Fitting an antibody Fv to a helical surface of a peptidase M15C domain-containing protein

A protein surface that mixes hydrophobic and charged side chains poses a double problem: a binder must cover the nonpolar groups closely while leaving the polar ones either solvated or paired. The largely helical site on this peptidase M15C domain-containing protein was such a surface, with aliphatic and aromatic residues lying beside acidic ones. A script made substitutions in an antibody Fv, and each variant was compared with its parent, the best design up to that point. All structures and effects described here were predicted, and none rested on a binding measurement.

The target sequence was: MKLSEKQIIFSKNIASLIVYADMIGIDLTFGDAFRSESQILLNFFGYKVVKGGLFGVKLVKHRKLSKTLKSLHAKRLAVDFNFFVNGELTYDKEKLLELGEFWEGLHPDNKWGGFWKFLDTPHFQMNN

The starting design was: VH: QVQLQQPGAEVVKPGASVRLSCKASGYTFTNHAINWVKQRPGQGLEWIGNIQPHKGKTNHNEKFKSKATLTADTSSSTAYMQLSSLTSDDSAVYYCARKDYHNFDRDYWGQGTTLTVSS VL: DVQMTQSPASLSVSVGETVTITCRASENIKKLFAWYQQKQGKSPQLLVYAISMLAAGVPSRFSGSGSGTQYSLKINSLQSEDFGSYYCQHDSFFPWTFGSGTKLEIK

A model of the two together, with the target as the first chain:
Amino acid sequence: MKLSEKQIIFSKNIASLIVYADMIGIDLTFGDAFRSESQILLNFFGYKVVKGGLFGVKLVKHRKLSKTLKSLHAKRLAVDFNFFVNGELTYDKEKLLELGEFWEGLHPDNKWGGFWKFLDTPHFQMNN
Amino acid sequence: QVQLQQPGAEVVKPGASVRLSCKASGYTFTNHAINWVKQRPGQGLEWIGNIQPHKGKTNHNEKFKSKATLTADTSSSTAYMQLSSLTSDDSAVYYCARKDYHNFDRDYWGQGTTLTVSS
Amino acid sequence: DVQMTQSPASLSVSVGETVTITCRASENIKKLFAWYQQKQGKSPQLLVYAISMLAAGVPSRFSGSGSGTQYSLKINSLQSEDFGSYYCQHDSFFPWTFGSGTKLEIK
Repeated sequence: MKLSEKQIIFSKNIASLIVYADMIGIDLTFGDAFRSESQILLNFFGYKVVKGGLFGVKLVKHRKLSKTLKSLHAKRLAVDFNFFVNGELTYDKEKLLELGEFWEGLHPDNKWGGFWKFLDTPHFQMNN
Repeated sequence: QVQLQQPGAEVVKPGASVRLSCKASGYTFTNHAINWVKQRPGQGLEWIGNIQPHKGKTNHNEKFKSKATLTADTSSSTAYMQLSSLTSDDSAVYYCARKDYHNFDRDYWGQGTTLTVSS
Repeated sequence: DVQMTQSPASLSVSVGETVTITCRASENIKKLFAWYQQKQGKSPQLLVYAISMLAAGVPSRFSGSGSGTQYSLKINSLQSEDFGSYYCQHDSFFPWTFGSGTKLEIK
């Protein structure tokens, strides 16, 4: 399957996820969708870019934000959300479990970060 | 066009087993669960359970867990329900159905198989 | 399991009348609540989804409402094609359950 064909399926599945979330009383806002190659490298190696230095920008040490150089955000096959239940922000797995189960039941390649050993409840993806 | 095709009728003897089929077309079979519903003559609707074809994962109404075995054959796009140890209480119309989570304003039902358990 | 108690069990009415069918859930359910219409000898057809949203092709004389444990289907100005059986259904939790049904007959 071509990458673009996967991206089309992913986009349609995200639309269904958004509608389903509303039907079960979970309001969503978008977090990250696309992530650039440069940002993936910064997240993996624990750096950020700040203003300053001789050339007007510099690279400074920061905590590592990712354990991988392969990110489905770079392929537009992943998206992060923020969640509100009764007007209150939440990332609690228990409150989001039904949404994650819906996502994984919607397509064989769909994975929710809330089922991972290294918990990532904002994260919804389609495996490549 | 999404279609779920079921045989119209099956006649079987008490104590036997039967396997009812539901052939899907017009969509990617592996991506959507198939639900099974029982309706005895003049009675209401009972959800039996469902199957997710790509993983073979099933959910059952506990009432039917020992009676009904749900399977799917992805190569033929066909869901199956096997009913065991048949009695007259199993005489009913059995529907297969699919939710549409991309178009919530519709779903899809087979025409039903009328199962008659008769000596 | 969520029990769905539907009333009335049957109703004899004339064309042009307005009817209300009710469904009570044994516990709170979310927006995953639907109404189905079934004609004699036919498979069920989705009528209302998400409590109050009309299914594709359903005329505006049908309306759904409710919250928590109490739900209703209203049919304004009943037409001859509206006679048949009506079922409420939830799919918020396994097992999914249907109401006991309401048979709508010509007076």

Residues were numbered sequentially along each chain, without an antibody numbering scheme. In the starting model, CDR-H3 placed VH Y101 against target F102, VH H102 against target K12 and N13, and VH F104 against target V19 and M23. In CDR-L1, VL K30, K31 and L32 gathered around target M23 and I24, with the lysines reaching nearby carboxylates. VH H54 of CDR-H2 rested on target P108.

The first round introduced VL F94→L in CDR-L3, and the variant was predicted to bind better. Neither the phenylalanine nor the smaller leucine held a steady contact with the target at this stage, although VH F104 gained packing against target S16. The benefit may therefore have been indirect, through the way neighbouring loops settled. The leucine was carried forward.

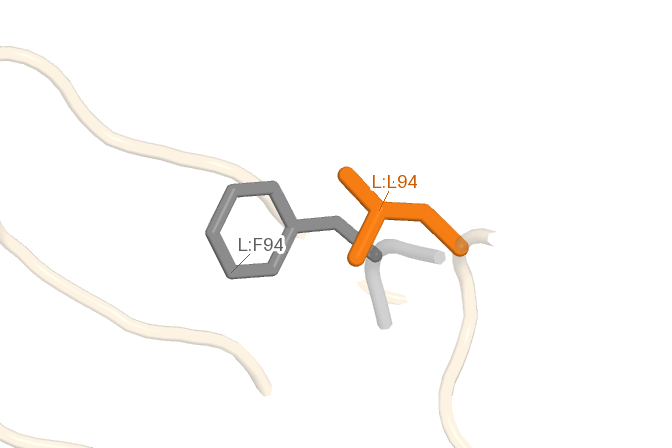
VL F94→L is shown with the old side chain in gray and the new in orange; target residues, blue in other close-ups, are too distant to be drawn. Dashes in these pictures mark polar contacts in a single prediction; some don't hold up in repeat predictions, and the text doesn't count them.

In the second round, VH F104→L in CDR-H3 made predicted binding far worse. The phenylalanine had lain across target S16, V19 and M23, on successive turns of a helix, whereas the leucine variant could not be placed on the target with confidence. Leucine is also hydrophobic, so the breadth of the aromatic ring was probably what mattered. The parent was kept.

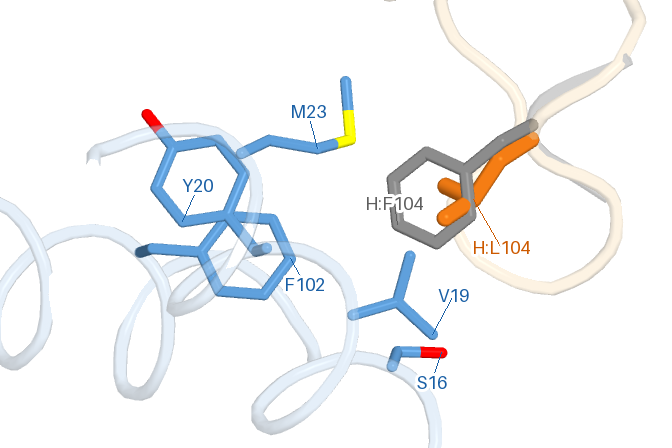
VH F104→L is overlaid on the parent's pose, with target S16, V19, Y20, M23 and F102.

The third round tested VL K31→L in CDR-L1, which was predicted to bind far worse and was discarded. The lysine had formed a salt bridge with target D22, packed against target M23 and shared a backbone hydrogen bond with that methionine. No reliable complex emerged with leucine. It could in principle offer the same backbone and some packing, but no charge, which suggested that the pairing with D22 was important.

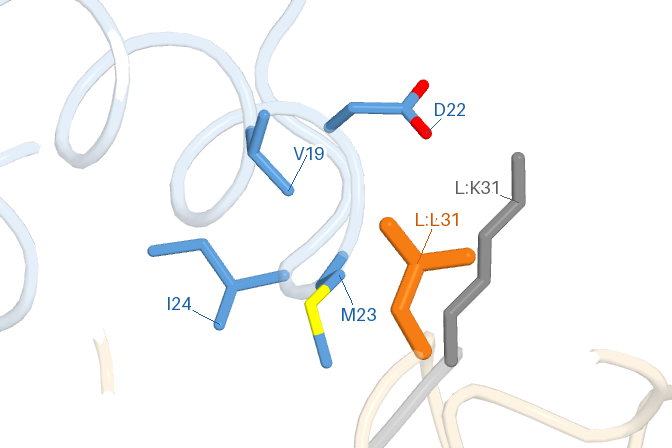
VL K31→L is superimposed on the parent's pose beside target V19, D22, M23 and I24.

With VL K31→P, in the fourth round, the Fv was again predicted to bind far worse, and its position on the target was uncertain. Proline has no charge to offer target D22. It also lacks an amide hydrogen and restricts the backbone, so it may have disturbed the main-chain hydrogen bond to target M23 as well. Lysine stayed.

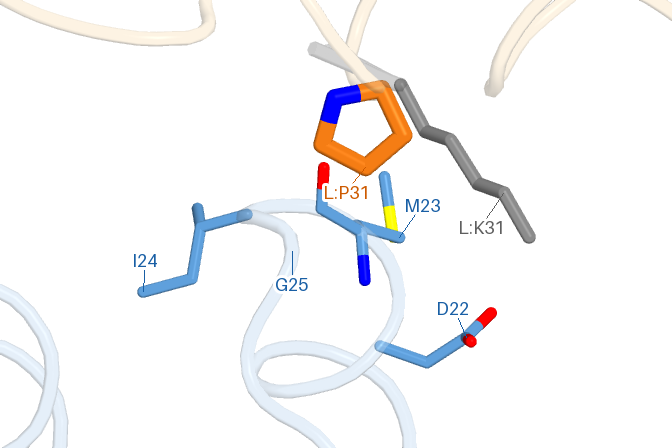
VL K31→P is overlaid on the parent's pose, with target D22, M23, I24 and G25.

The fifth round combined VH H54→N in CDR-H2 with VL K30→G in CDR-L1, and predicted binding was far worse. The histidine had packed against target P108, while the lysine had lain against target I24 and formed a salt bridge with target E98. Asparagine offers no ring and glycine no side chain, so either loss was a plausible cause. The variant gave no dependable model of the complex, the two effects could not be separated, and neither substitution was kept.

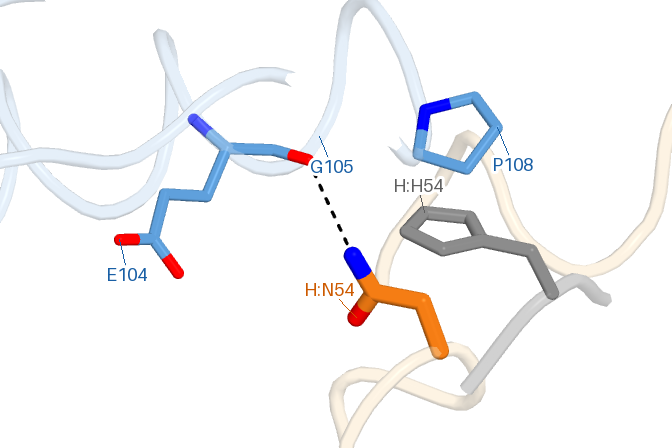
VH H54→N is shown with target E104, G105 and P108.

In the sixth round, VL A55→G in CDR-L2 gave a design predicted to bind far better. Neither residue made steady contact with the target, but packing appeared elsewhere, between VL A50 and target M23 and between VL F93 and target G105. Glycine permits backbone angles that alanine disfavours and may have let the domain seat differently, though the contacts did not establish why the gain was so large. This variant became the parent.

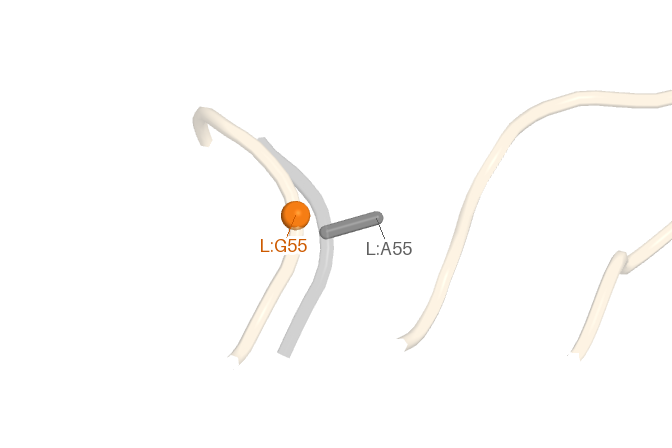
VL A55→G is shown, with no target residue near enough to be drawn.

The seventh round tried VL K31→R, and the variant was predicted to bind far worse. No trustworthy arrangement replaced the lysine's contacts with target D22 and M23. Because arginine retains the positive charge, charge alone could not account for the preference at this position. Taken with leucine and proline, the result suggested a need for both the charge and the slender shape of lysine, which was retained.

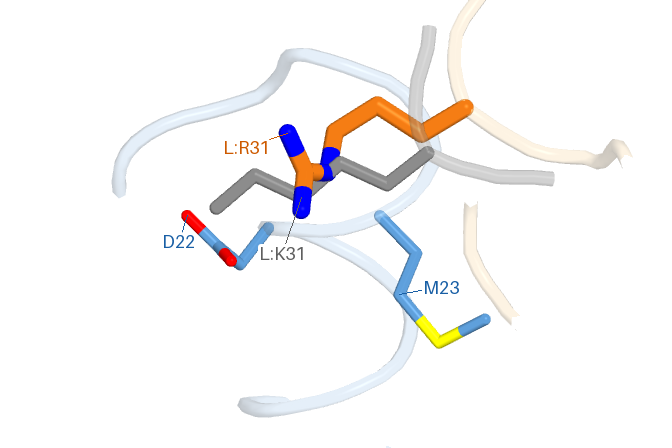
VL K31→R appears beside target D22 and M23.

VH F104→P followed in the eighth round, with far worse predicted binding, and was rejected. The variant had no well-defined placement on the target. Proline could hardly span target S16, V19 and M23 as phenylalanine had, and it may also have bent CDR-H3. Like the leucine result, this pointed to a need for a large, flat side chain.

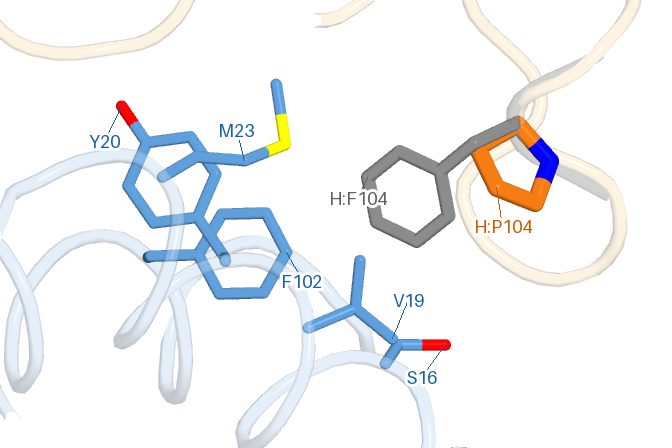
VH F104→P is superimposed on the parent's pose among target S16, V19, Y20, M23 and F102.

The ninth round introduced VH T30→M in CDR-H1, which was predicted to bind worse. Threonine had only grazed target P108; methionine packed against it, and the neighbouring VH N31 now did so too. However, VL A50 lost its packing on target M23. Added contact at one edge may have shifted the Fv at the expense of another region, and the parent was left unchanged.

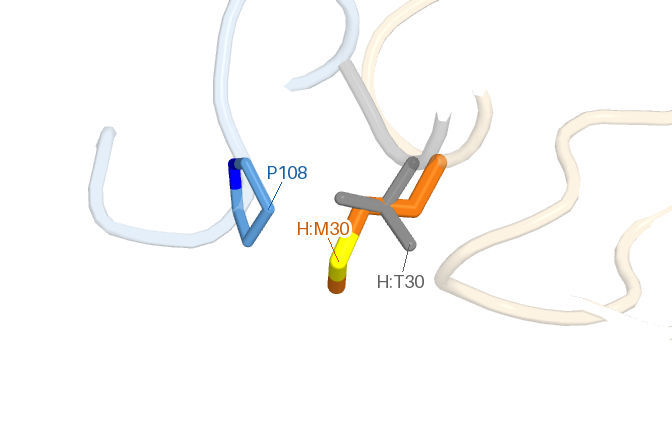
VH T30→M is shown next to target P108.

In the tenth round, VH Y101→I in CDR-H3 left the Fv predicted to bind far worse. Isoleucine preserved the backbone hydrogen bond to target S16 and the packing on target L106, but lost the tyrosine's contact with target F102. VL L32 also came away from target Y20, and VL A50 from target M23. The shorter, branched side chain apparently could not replace an aromatic contact, and the loosening seemed to spread. Tyrosine was kept.

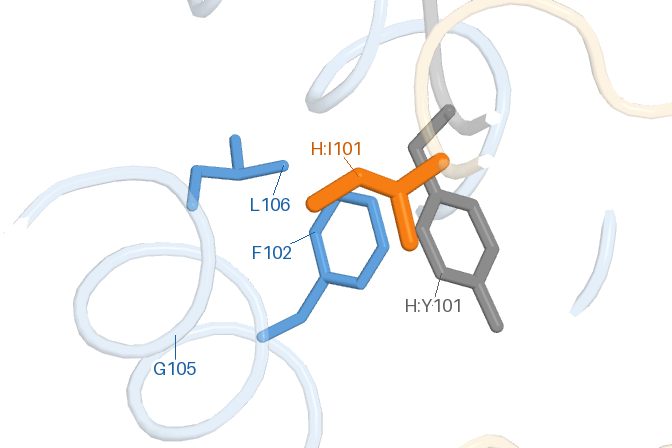
VH Y101→I is shown with target F102, G105 and L106.

The eleventh round paired VH F104→L with VL F93→M in CDR-L3, and the pair was predicted to bind far worse. In the parent, VH F104 covered target S16, V19 and M23, while VL F93 made a backbone hydrogen bond to target Y20 and packed against target Y20, F102 and G105. Without these rings, no convincing complex was obtained. Since VH F104→L had already been very damaging alone, the round said little about the methionine. Both were dropped.

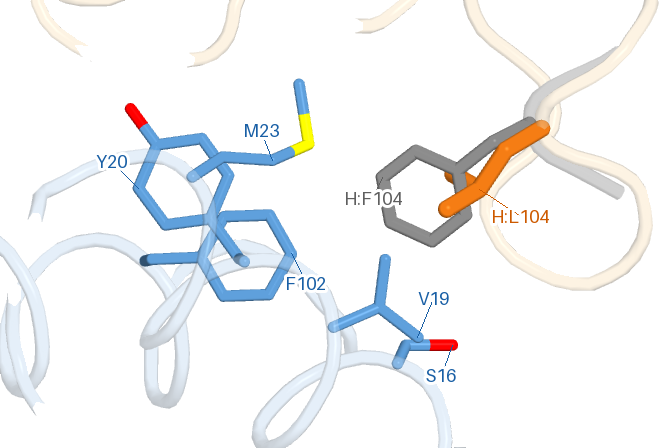
VH F104→L is laid over the parent's pose, with target S16, V19, Y20, M23 and F102.

The twelfth round brought together VH A33→P in CDR-H1 and VL P95→S in CDR-L3, giving better predicted binding. Neither position touched the target steadily, before or after. Elsewhere, VH H54 gained a hydrogen bond to the backbone of target E104 and packing against target G105 and H107, while VH Y101 lost its packing on target L106 and VL A50 on target M23. Adding one proline and removing another may have adjusted the loop shapes, but neither could be credited alone. Both passed into the new parent.

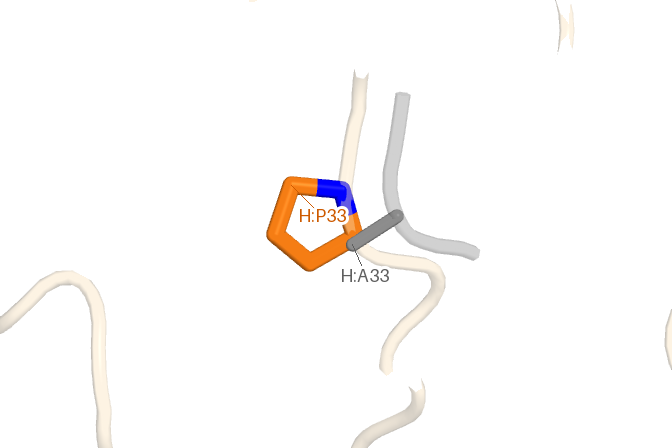
VH A33→P is shown, with no target residue within drawing distance.

In the thirteenth round, VH N31→T in CDR-H1 and VL S92→R in CDR-L3 left predicted binding about the same. Threonine kept the asparagine's packing on target H107 and added target L106. Arginine formed a salt bridge with target E98, where serine had only brushed target Y20 and E98. The cost of desolvating and ordering these groups may have offset their new contacts, and neither substitution was adopted.

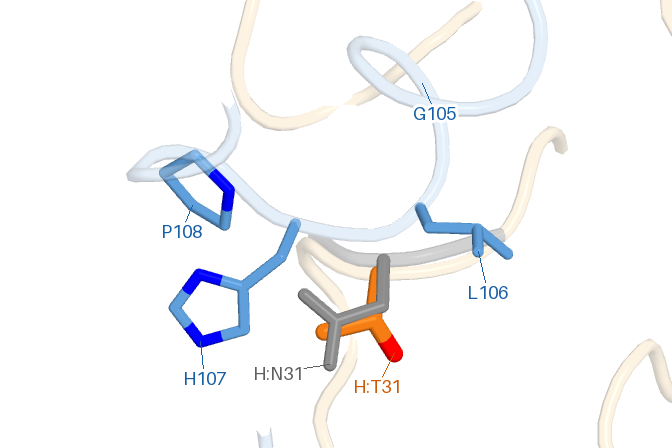
VH N31→T appears with target G105, L106, H107 and P108.

The fourteenth round tested VL A50→V in CDR-L2, which was predicted to bind about as well as the parent. The larger valine turned a glancing contact with target M23 into definite packing. That methionine was already covered by VH F104 and by VL K31 and L32, so further cover perhaps added little. Alanine remained.

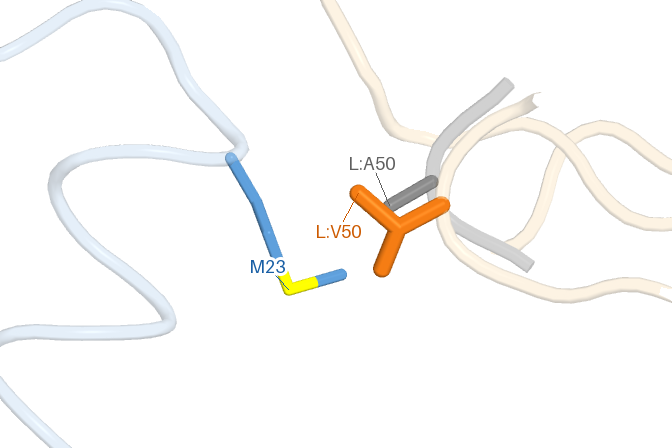
VL A50→V is shown beside target M23.

The best design overall came from the twelfth round. It carried VH A33→P together with VL A55→G, F94→L and P95→S, had a confidently modelled interface, and was predicted to bind far better than the starting Fv.

Its sequence was: VH: QVQLQQPGAEVVKPGASVRLSCKASGYTFTNHPINWVKQRPGQGLEWIGNIQPHKGKTNHNEKFKSKATLTADTSSSTAYMQLSSLTSDDSAVYYCARKDYHNFDRDYWGQGTTLTVSS VL: DVQMTQSPASLSVSVGETVTITCRASENIKKLFAWYQQKQGKSPQLLVYAISMLGAGVPSRFSGSGSGTQYSLKINSLQSEDFGSYYCQHDSFLSWTFGSGTKLEIK

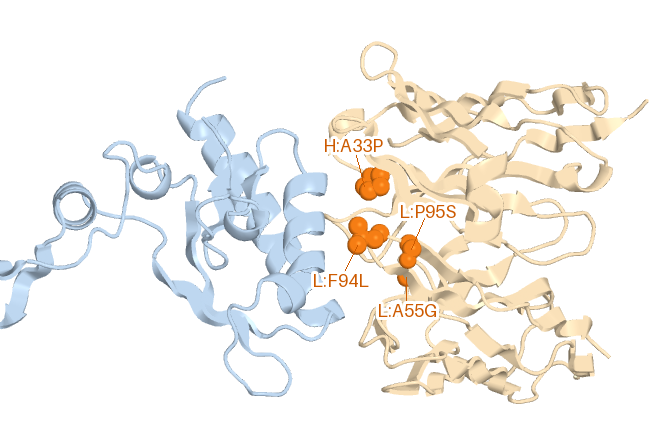
The whole final complex is shown with the target in pale blue, the binder in pale orange and the side chains that differ from the start as orange spheres.

For this target, the predictions favoured aromatic side chains over the hydrophobic helical surface: phenylalanine at VH 104 against target V19 and M23, and tyrosine at VH 101 against target F102. They also favoured lysine specifically at VL 31, beside target D22 and M23. VL L32 and F93 extended the packing around target Y20, VH H102 hydrogen-bonded to target N13 and S16, and VH H54 lay against target G105, H107 and P108. VH K55 and K57 paired with target E104 and E101, respectively, although none of these supporting positions was tested alone.

The changes to avoid were nonaromatic replacements at VH 101 and 104, exchanges of VL K31 even for arginine, and the joint loss of VH H54 and VL K30. Simply adding contacts brought no predicted gain. The predictions instead favoured keeping the central side chains and adjusting loop positions that had no steady contact with the target, probably because these governed how the contacting residues were presented.